# Designing a minibinder against the ribonuclease VapC

The binding site on the bacterial ribonuclease VapC posed a problem of mixed chemistry. A binder had to cover a hydrophobic patch, formed largely by helices, while accommodating the charged side chains around it. The starting point was a 93-residue minibinder.

Target sequence: MNKAVLDTDTLSAIMRQDTSAVENVRIYLTFHSRLTISIFTRYEILRGLAAKNATSQHAKFNDMCQSLDILPMTDDVIIRAASIYGELHKRGQLIGDADILIAATCLEQGYEIVTNNTSHFVRIEGLTVHNWLTS

Starting binder: SFRESIRKAMIVAVFLGRVKLFNDDDGDNDGVTSLAVKALGSPPSSSIASRLAALVKSVGSELKRLHEAGDKSESFEEIVEKFVDIEVADDND

In silico complex, binder last:
Amino acid sequence: MNKAVLDTDTLSAIMRQDTSAVENVRIYLTFHSRLTISIFTRYEILRGLAAKNATSQHAKFNDMCQSLDILPMTDDVIIRAASIYGELHKRGQLIGDADILIAATCLEQGYEIVTNNTSHFVRIEGLTVHNWLTS
Amino acid sequence: SFRESIRKAMIVAVFLGRVKLFNDDDGDNDGVTSLAVKALGSPPSSSIASRLAALVKSVGSELKRLHEAGDKSESFEEIVEKFVDIEVADDND
Repeated sequence: MNKAVLDTDTLSAIMRQDTSAVENVRIYLTFHSRLTISIFTRYEILRGLAAKNATSQHAKFNDMCQSLDILPMTDDVIIRAASIYGELHKRGQLIGDADILIAATCLEQGYEIVTNNTSHFVRIEGLTVHNWLTS
Repeated sequence: SFRESIRKAMIVAVFLGRVKLFNDDDGDNDGVTSLAVKALGSPPSSSIASRLAALVKSVGSELKRLHEAGDKSESFEEIVEKFVDIEVADDND
């Protein structure tokens, strides 16, 4: 099983203890020592917890992040994201900025993607797409 | 190997234990033991299950201590290997 980045919805499903998502975590962690997310996913979860004043969950999420591999949003990622945006725009196949940024992170650092929004990510050339919520 | 099985079970249980804590306050007790046993794939002796649960708790506590101290001298993987080595060395095979 190759290295993969989880999108925000997939991590959220794991955090809700979705049965299919958790079983895929068990399998993935027999091959790799940590789950991987983008720093953008960390922002999206933190922002949602802040909006709810979920202080206890915020502290516990930060504890969980100590055992995650969190990929940075480097300039090389931004340049690639802009290129992906341009290609999709020309084809009339634009997807949201969050998805483009996460996809660019995967491509720059040699990761596959795990998402339930497979129809969006299959538009991006060179990206292998998995879904942990359909089993 | 036995060491590799313990390492994998611990890695799974450390992460999923943190997920349980996110959802409730008591993920370090019976929940951690259950996660560790399930990660082994076949039921271990109660002694091995208890040792694995204690190992998972120790790794989790060390990660938190190092984070609070701002100590980045060891990677996650280095910390895991250290605690697995201690546990395997204590096993009287």

The binder's first helix lay across the patch, with its Phe15 and Phe22 against nonpolar target residues, while its other helices approached the polar rim. All structures and effects here came from computational prediction, and none was measured. Each design edited the parent sequence, meaning the best binder up to that point, and was compared with it.

## Design 1

Changing phenylalanine 15 to histidine was predicted to give weaker binding than the parent sequence. In the binder's first helix, Phe15 had nestled among the target's Ile14, Val25, Leu35, Met64 and Leu68. Histidine instead met target Leu29, Arg34 and Ser67 and hydrogen-bonded to the Ser33 backbone. That bond apparently could not repay the lost hydrophobic burial, and the edit was dropped.

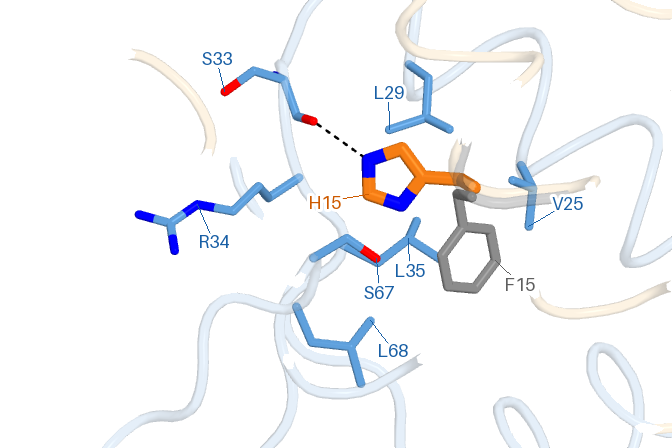
Phenylalanine 15 to histidine, with the old side chain gray, the new one orange and target residues, including Val25, Ser33 and Leu35, blue. Here and below, any dashes link polar atoms that lie close in one sampled model; some don't hold up in repeat predictions, and the text doesn't count them.

## Design 2

With lysine 64 to leucine and leucine 66 to arginine, both in the third helix, engagement with the target was expected to improve. Lys64 had formed a salt bridge with target Asp63 and a backbone hydrogen bond to Gln66, yet neither new residue touched the target steadily. Elsewhere, binder Arg18 gained a hydrogen bond to target Ser67. Neither edit could be credited alone, and both entered the parent sequence.

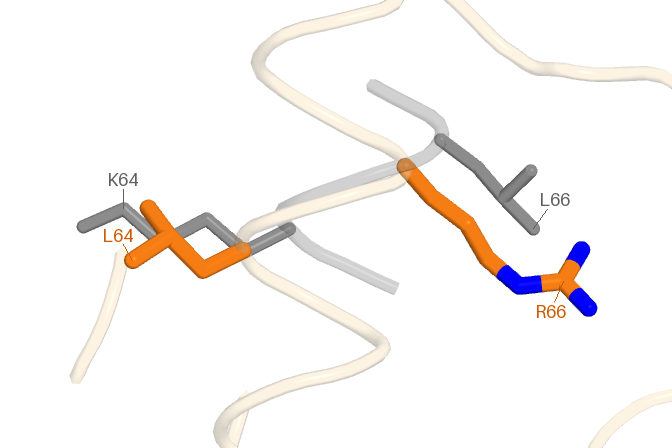
Lysine 64 to leucine and leucine 66 to arginine, with the old binder overlaid on the new pose and no target residue close enough to draw.

## Design 3

The aspartate 25 to asparagine variant behaved in the model as a severely compromised binder. This loop residue had only grazed target Gln17, and asparagine made no steady contact. The contacts did not explain so large a loss, though the negative charge may have mattered. Asp25 was kept.

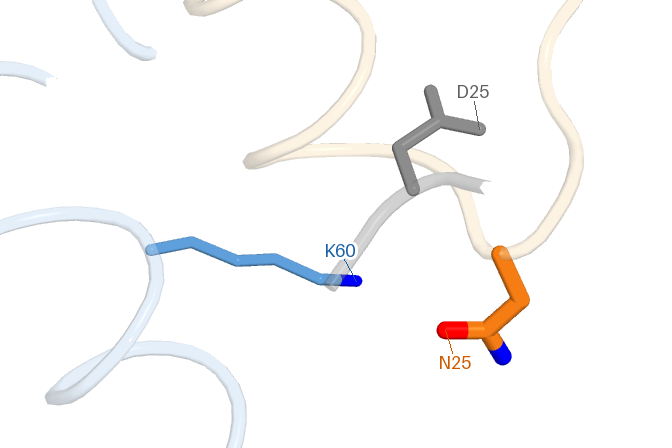
Aspartate 25 to asparagine near target Lys60, with the old binder overlaid on the new pose.

## Design 4

Combining phenylalanine 22 to leucine with histidine 67 to proline was predicted to weaken binding. In the first helix, leucine kept Phe22's contacts with target Met15, Lys60 and Phe61 but lost Gln57 and Met64. In the third, His67 had rested on target Ala59 and Lys60 and hydrogen-bonded to Asp63, whereas proline, which also tends to disrupt helices, made no steady contact. Either edit could have been responsible, and neither was retained.

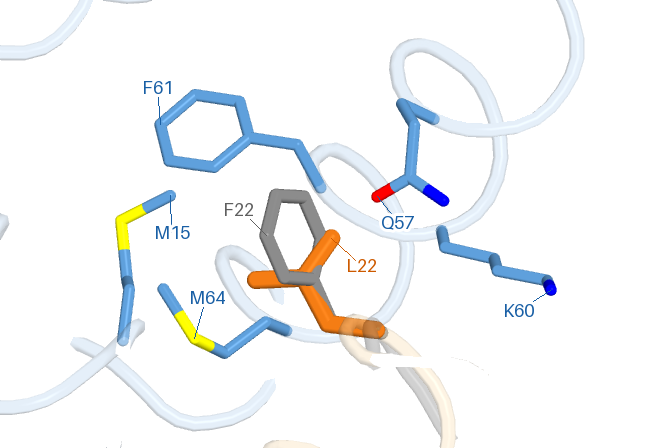
Phenylalanine 22 to leucine beside target Met15, Gln57, Lys60, Phe61 and Met64.

## Design 5

When the binder took on lysine 8 to tryptophan, its predicted engagement was greatly impaired. Lys8, in the first helix, had leaned on target Thr30. The variant could not be placed reliably, so its contacts were unknown. A bulky, rigid ring may have fitted poorly where a flexible chain had lain. Lys8 stayed.

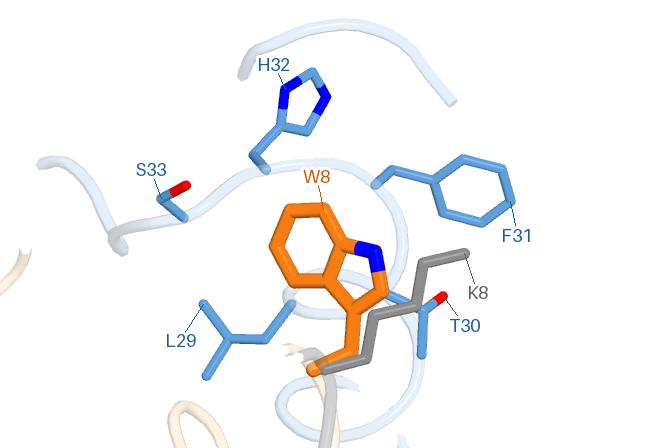
Lysine 8 to tryptophan beside target residues Leu29 through Ser33.

## Design 6

The alanine 39 to leucine variant was modelled as a much poorer binder. Ala39, in the second helix, had brushed target Arg26 and Thr30, and with leucine no trustworthy arrangement of the complex emerged. There may have been room for little more than a methyl group, and alanine remained.

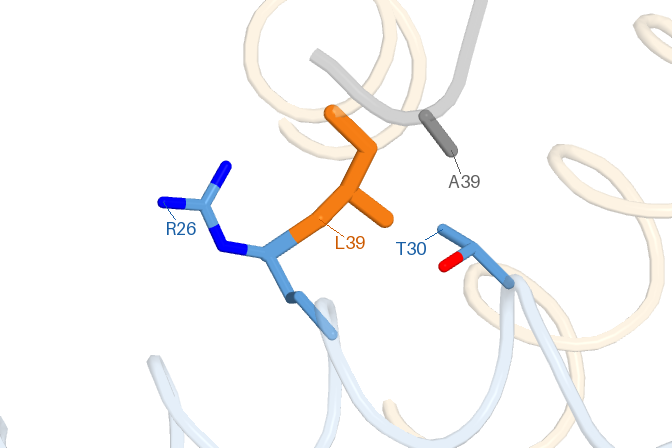
Alanine 39 to leucine beside target Arg26 and Thr30.

## Design 7

Changing leucine 35 to methionine was predicted to weaken binding greatly. The binder's Leu35, in the second helix, had pressed against target Arg26, whose hydrocarbon stem offers a nonpolar surface. Methionine only skimmed Arg26 and Val22. Since both side chains are hydrophobic, leucine's branched shape probably mattered. The edit was discarded.

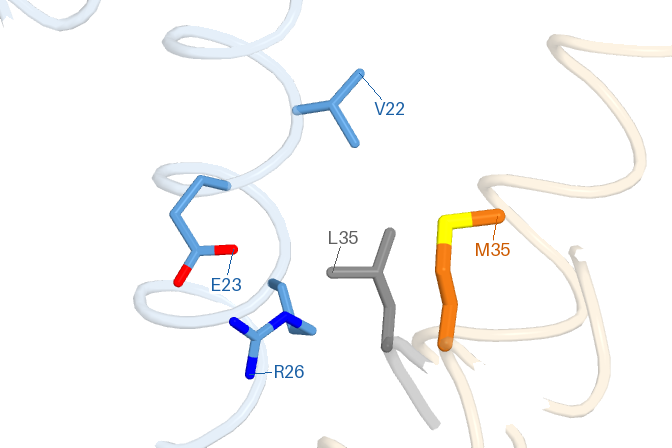
Leucine 35 to methionine near target Val22, Glu23 and Arg26.

## Design 8

With leucine 35 to lysine, engagement was expected to fall sharply. Leucine's contact with target Arg26 disappeared, and binder Arg18 lost its hold on target Asp63 and Met64. Like methionine, lysine is flexible and unbranched, and its charge may also have been repelled by Arg26. Leucine stayed in the parent sequence.

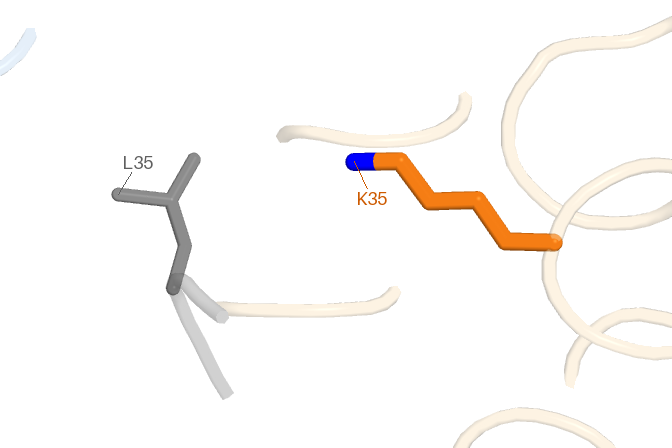
Leucine 35 to lysine, with the old binder overlaid on the new pose and no target residue close enough to draw.

## Design 9

The aspartate 91 to asparagine variant behaved computationally as an improved binder. Neither residue, near the end of the fourth helix, touched the target steadily, and binder Leu21 even lost a backbone hydrogen bond to target Lys60. The contacts did not account for the gain, though removing a negative charge could have acted indirectly. This became the parent sequence.

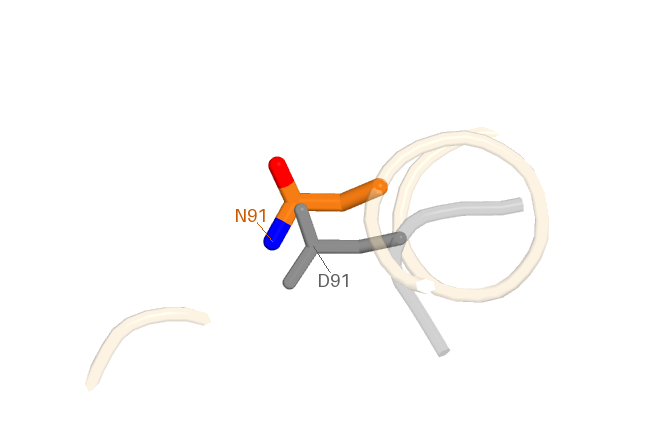
Aspartate 91 to asparagine, with no target residue close enough to draw.

## Design 10

Pairing lysine 20 to glutamate with phenylalanine 22 to leucine was predicted to give far weaker binding. In the first helix, Lys20 had lightly touched target Gln17, while Phe22 had sat among target Met15, Gln57, Lys60, Phe61 and Met64. The variant's position on the target was uncertain. The charge reversal and the lost ring could not be separated, and both edits were dropped.

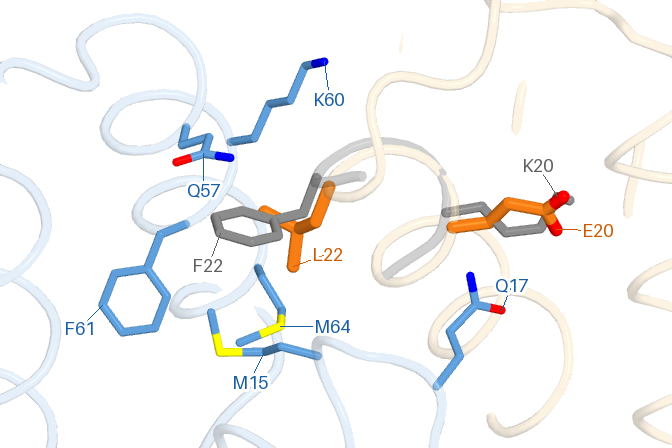
Lysine 20 to glutamate and phenylalanine 22 to leucine, near target residues including Met15, Gln17 and Phe61.

## Design 11

With leucine 64 to lysine, restoring the original residue, predicted engagement was enhanced. Neither side chain contacted the target steadily, so the old salt bridge to target Asp63 had not returned. Lysine may simply have suited an exposed helix position better. The result hinted that Arg66 had been the useful edit in design 2, although the background now included Asn91. Lys64 was carried forward.

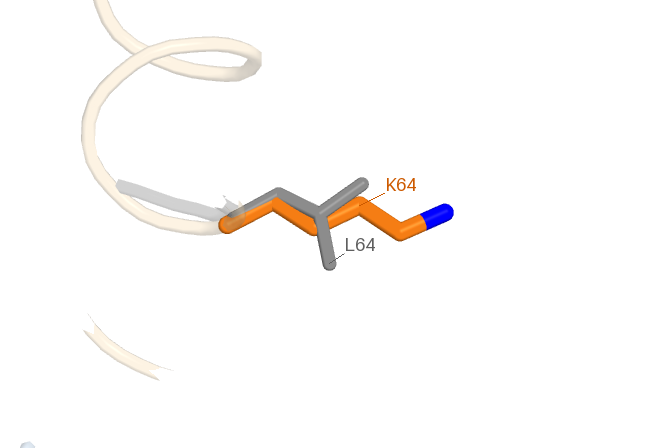
Leucine 64 to lysine, with no target residue close enough to draw.

## Design 12

The histidine 67 to glutamine variant was modelled as a badly compromised binder. Glutamine preserved a hydrogen bond to target Asp63 but left Ala59 and Lys60 for Gln66. Binder Leu35 also lost touch with target Glu23 and Arg26. The hydrogen bond alone seemed insufficient without the ring's packing, and His67 was kept.

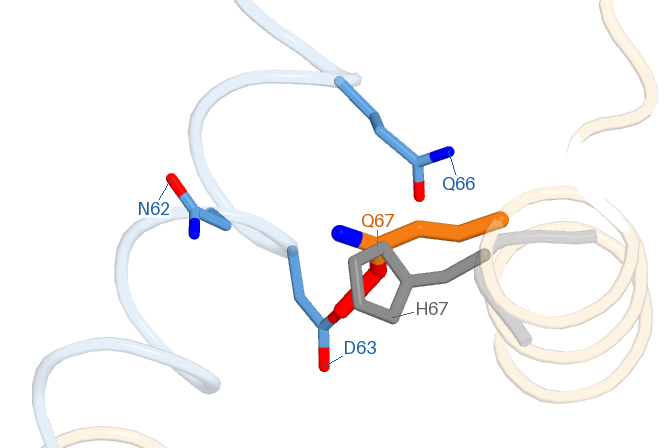
Histidine 67 to glutamine near target Asn62, Asp63 and Gln66, with the old binder overlaid on the new pose.

## Design 13

Changing leucine 16 to isoleucine was predicted to leave binding on par with the parent sequence. Leu16, in the first helix, had rested on target Val22, whereas isoleucine only brushed Val22 and Val25. New contacts from binder Lys20 and Asn23 to target Gln17 may have offset the looser fit. The parent sequence was unchanged.

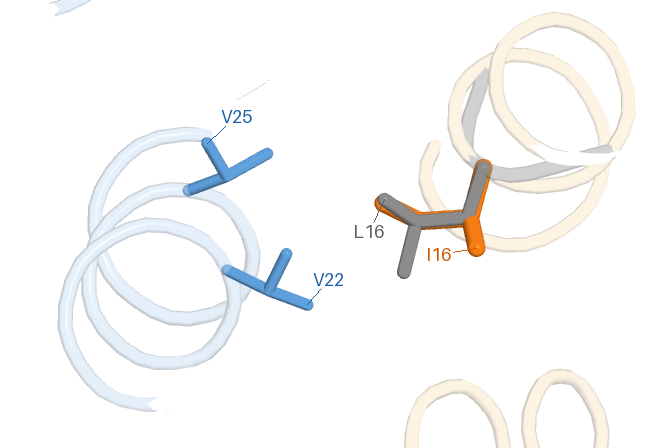
Leucine 16 to isoleucine beside target Val22 and Val25.

## Design 14

When the binder took on histidine 67 to arginine, its expected engagement was severely impaired. Arginine formed a salt bridge with target Asp63 and reached Asn62 and Gln66 but, like glutamine, abandoned Ala59 and Lys60. Binder Arg18 also lost its hydrogen bond to target Ser67. A compact ring apparently mattered more here than a complementary charge, so histidine remained.

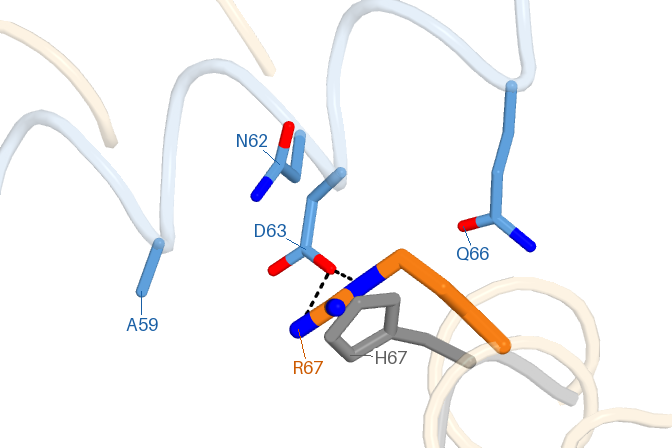
Histidine 67 to arginine near target Ala59, Asn62, Asp63 and Gln66, with the old binder overlaid on the new pose.

## Design 15

The phenylalanine 76 to leucine variant behaved in the model as about equivalent to the parent sequence. From the fourth helix, both side chains lay against target Arg34 and Ser67, suggesting that this contact did not require an aromatic ring. With no clear gain, Phe76 was retained.

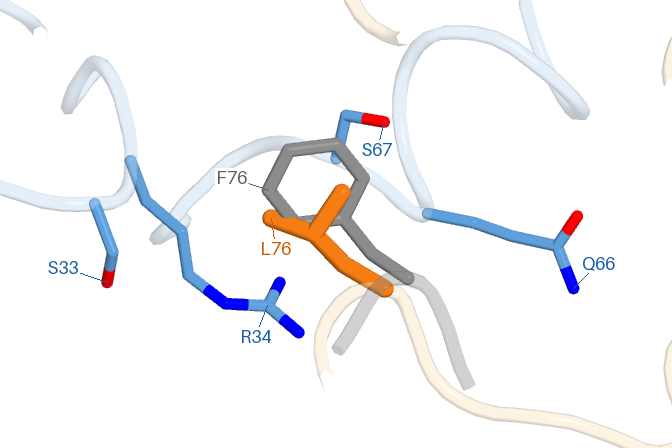
Phenylalanine 76 to leucine beside target Ser33, Arg34, Gln66 and Ser67.

## Design 16

Changing asparagine 23 to glutamate was predicted to weaken binding drastically. At the end of the first helix, Asn23 had hydrogen-bonded to the backbone of target Met15. The variant had no dependable placement. A charged glutamate cannot donate a hydrogen bond to a backbone carbonyl, which plausibly explained the loss. The edit was not kept.

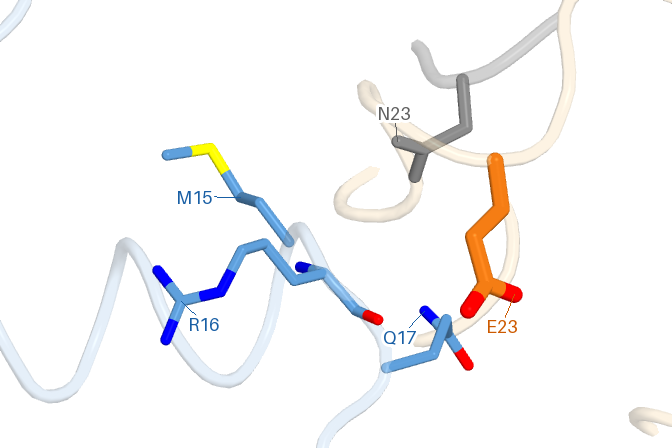
Asparagine 23 to glutamate beside target Met15, Arg16 and Gln17.

## What the target wanted

The best binder was design 11: SFRESIRKAMIVAVFLGRVKLFNDDDGDNDGVTSLAVKALGSPPSSSIASRLAALVKSVGSELKRRHEAGDKSESFEEIVEKFVDIEVADNND

It had a confidently modelled interface and was predicted to bind far better than the starting binder. It differed only by leucine 66 to arginine and aspartate 91 to asparagine, neither of which contacted the target steadily, so the benefit was presumably indirect.

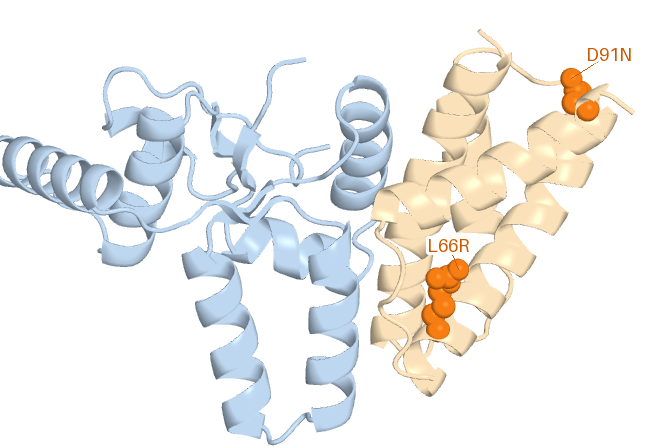
The final complex, with the target pale blue, the binder pale orange and side chains that differ from the start as orange spheres.

The predictions favored a hydrophobic first helix, with binder Phe15 against target Ile14, Val25, Leu29, Leu35 and Leu68. Binder Phe22 covered target Met15, Phe61 and Met64, although it was never edited alone. Around this core, they favored a hydrogen-bond donor at binder position 23, a branched leucine at 35 against target Arg26, and a histidine ring at 67 against target Ala59, Lys60 and Asp63. Binder Arg18 hydrogen-bonded to target Asp63 and Ser67, while binder Asp24, Lys38 and Glu77 formed salt bridges with target Lys60, Glu23 and Arg34, respectively. These last four binder residues went untested.

Binder positions 16 and 76 tolerated conservative hydrophobic edits. The predictions argued against added bulk at 8 or 39, neutralizing Asp25, a polar ring at 15, glutamate at 23, and long, flexible replacements at 35 or 67, even one that supplied a salt bridge.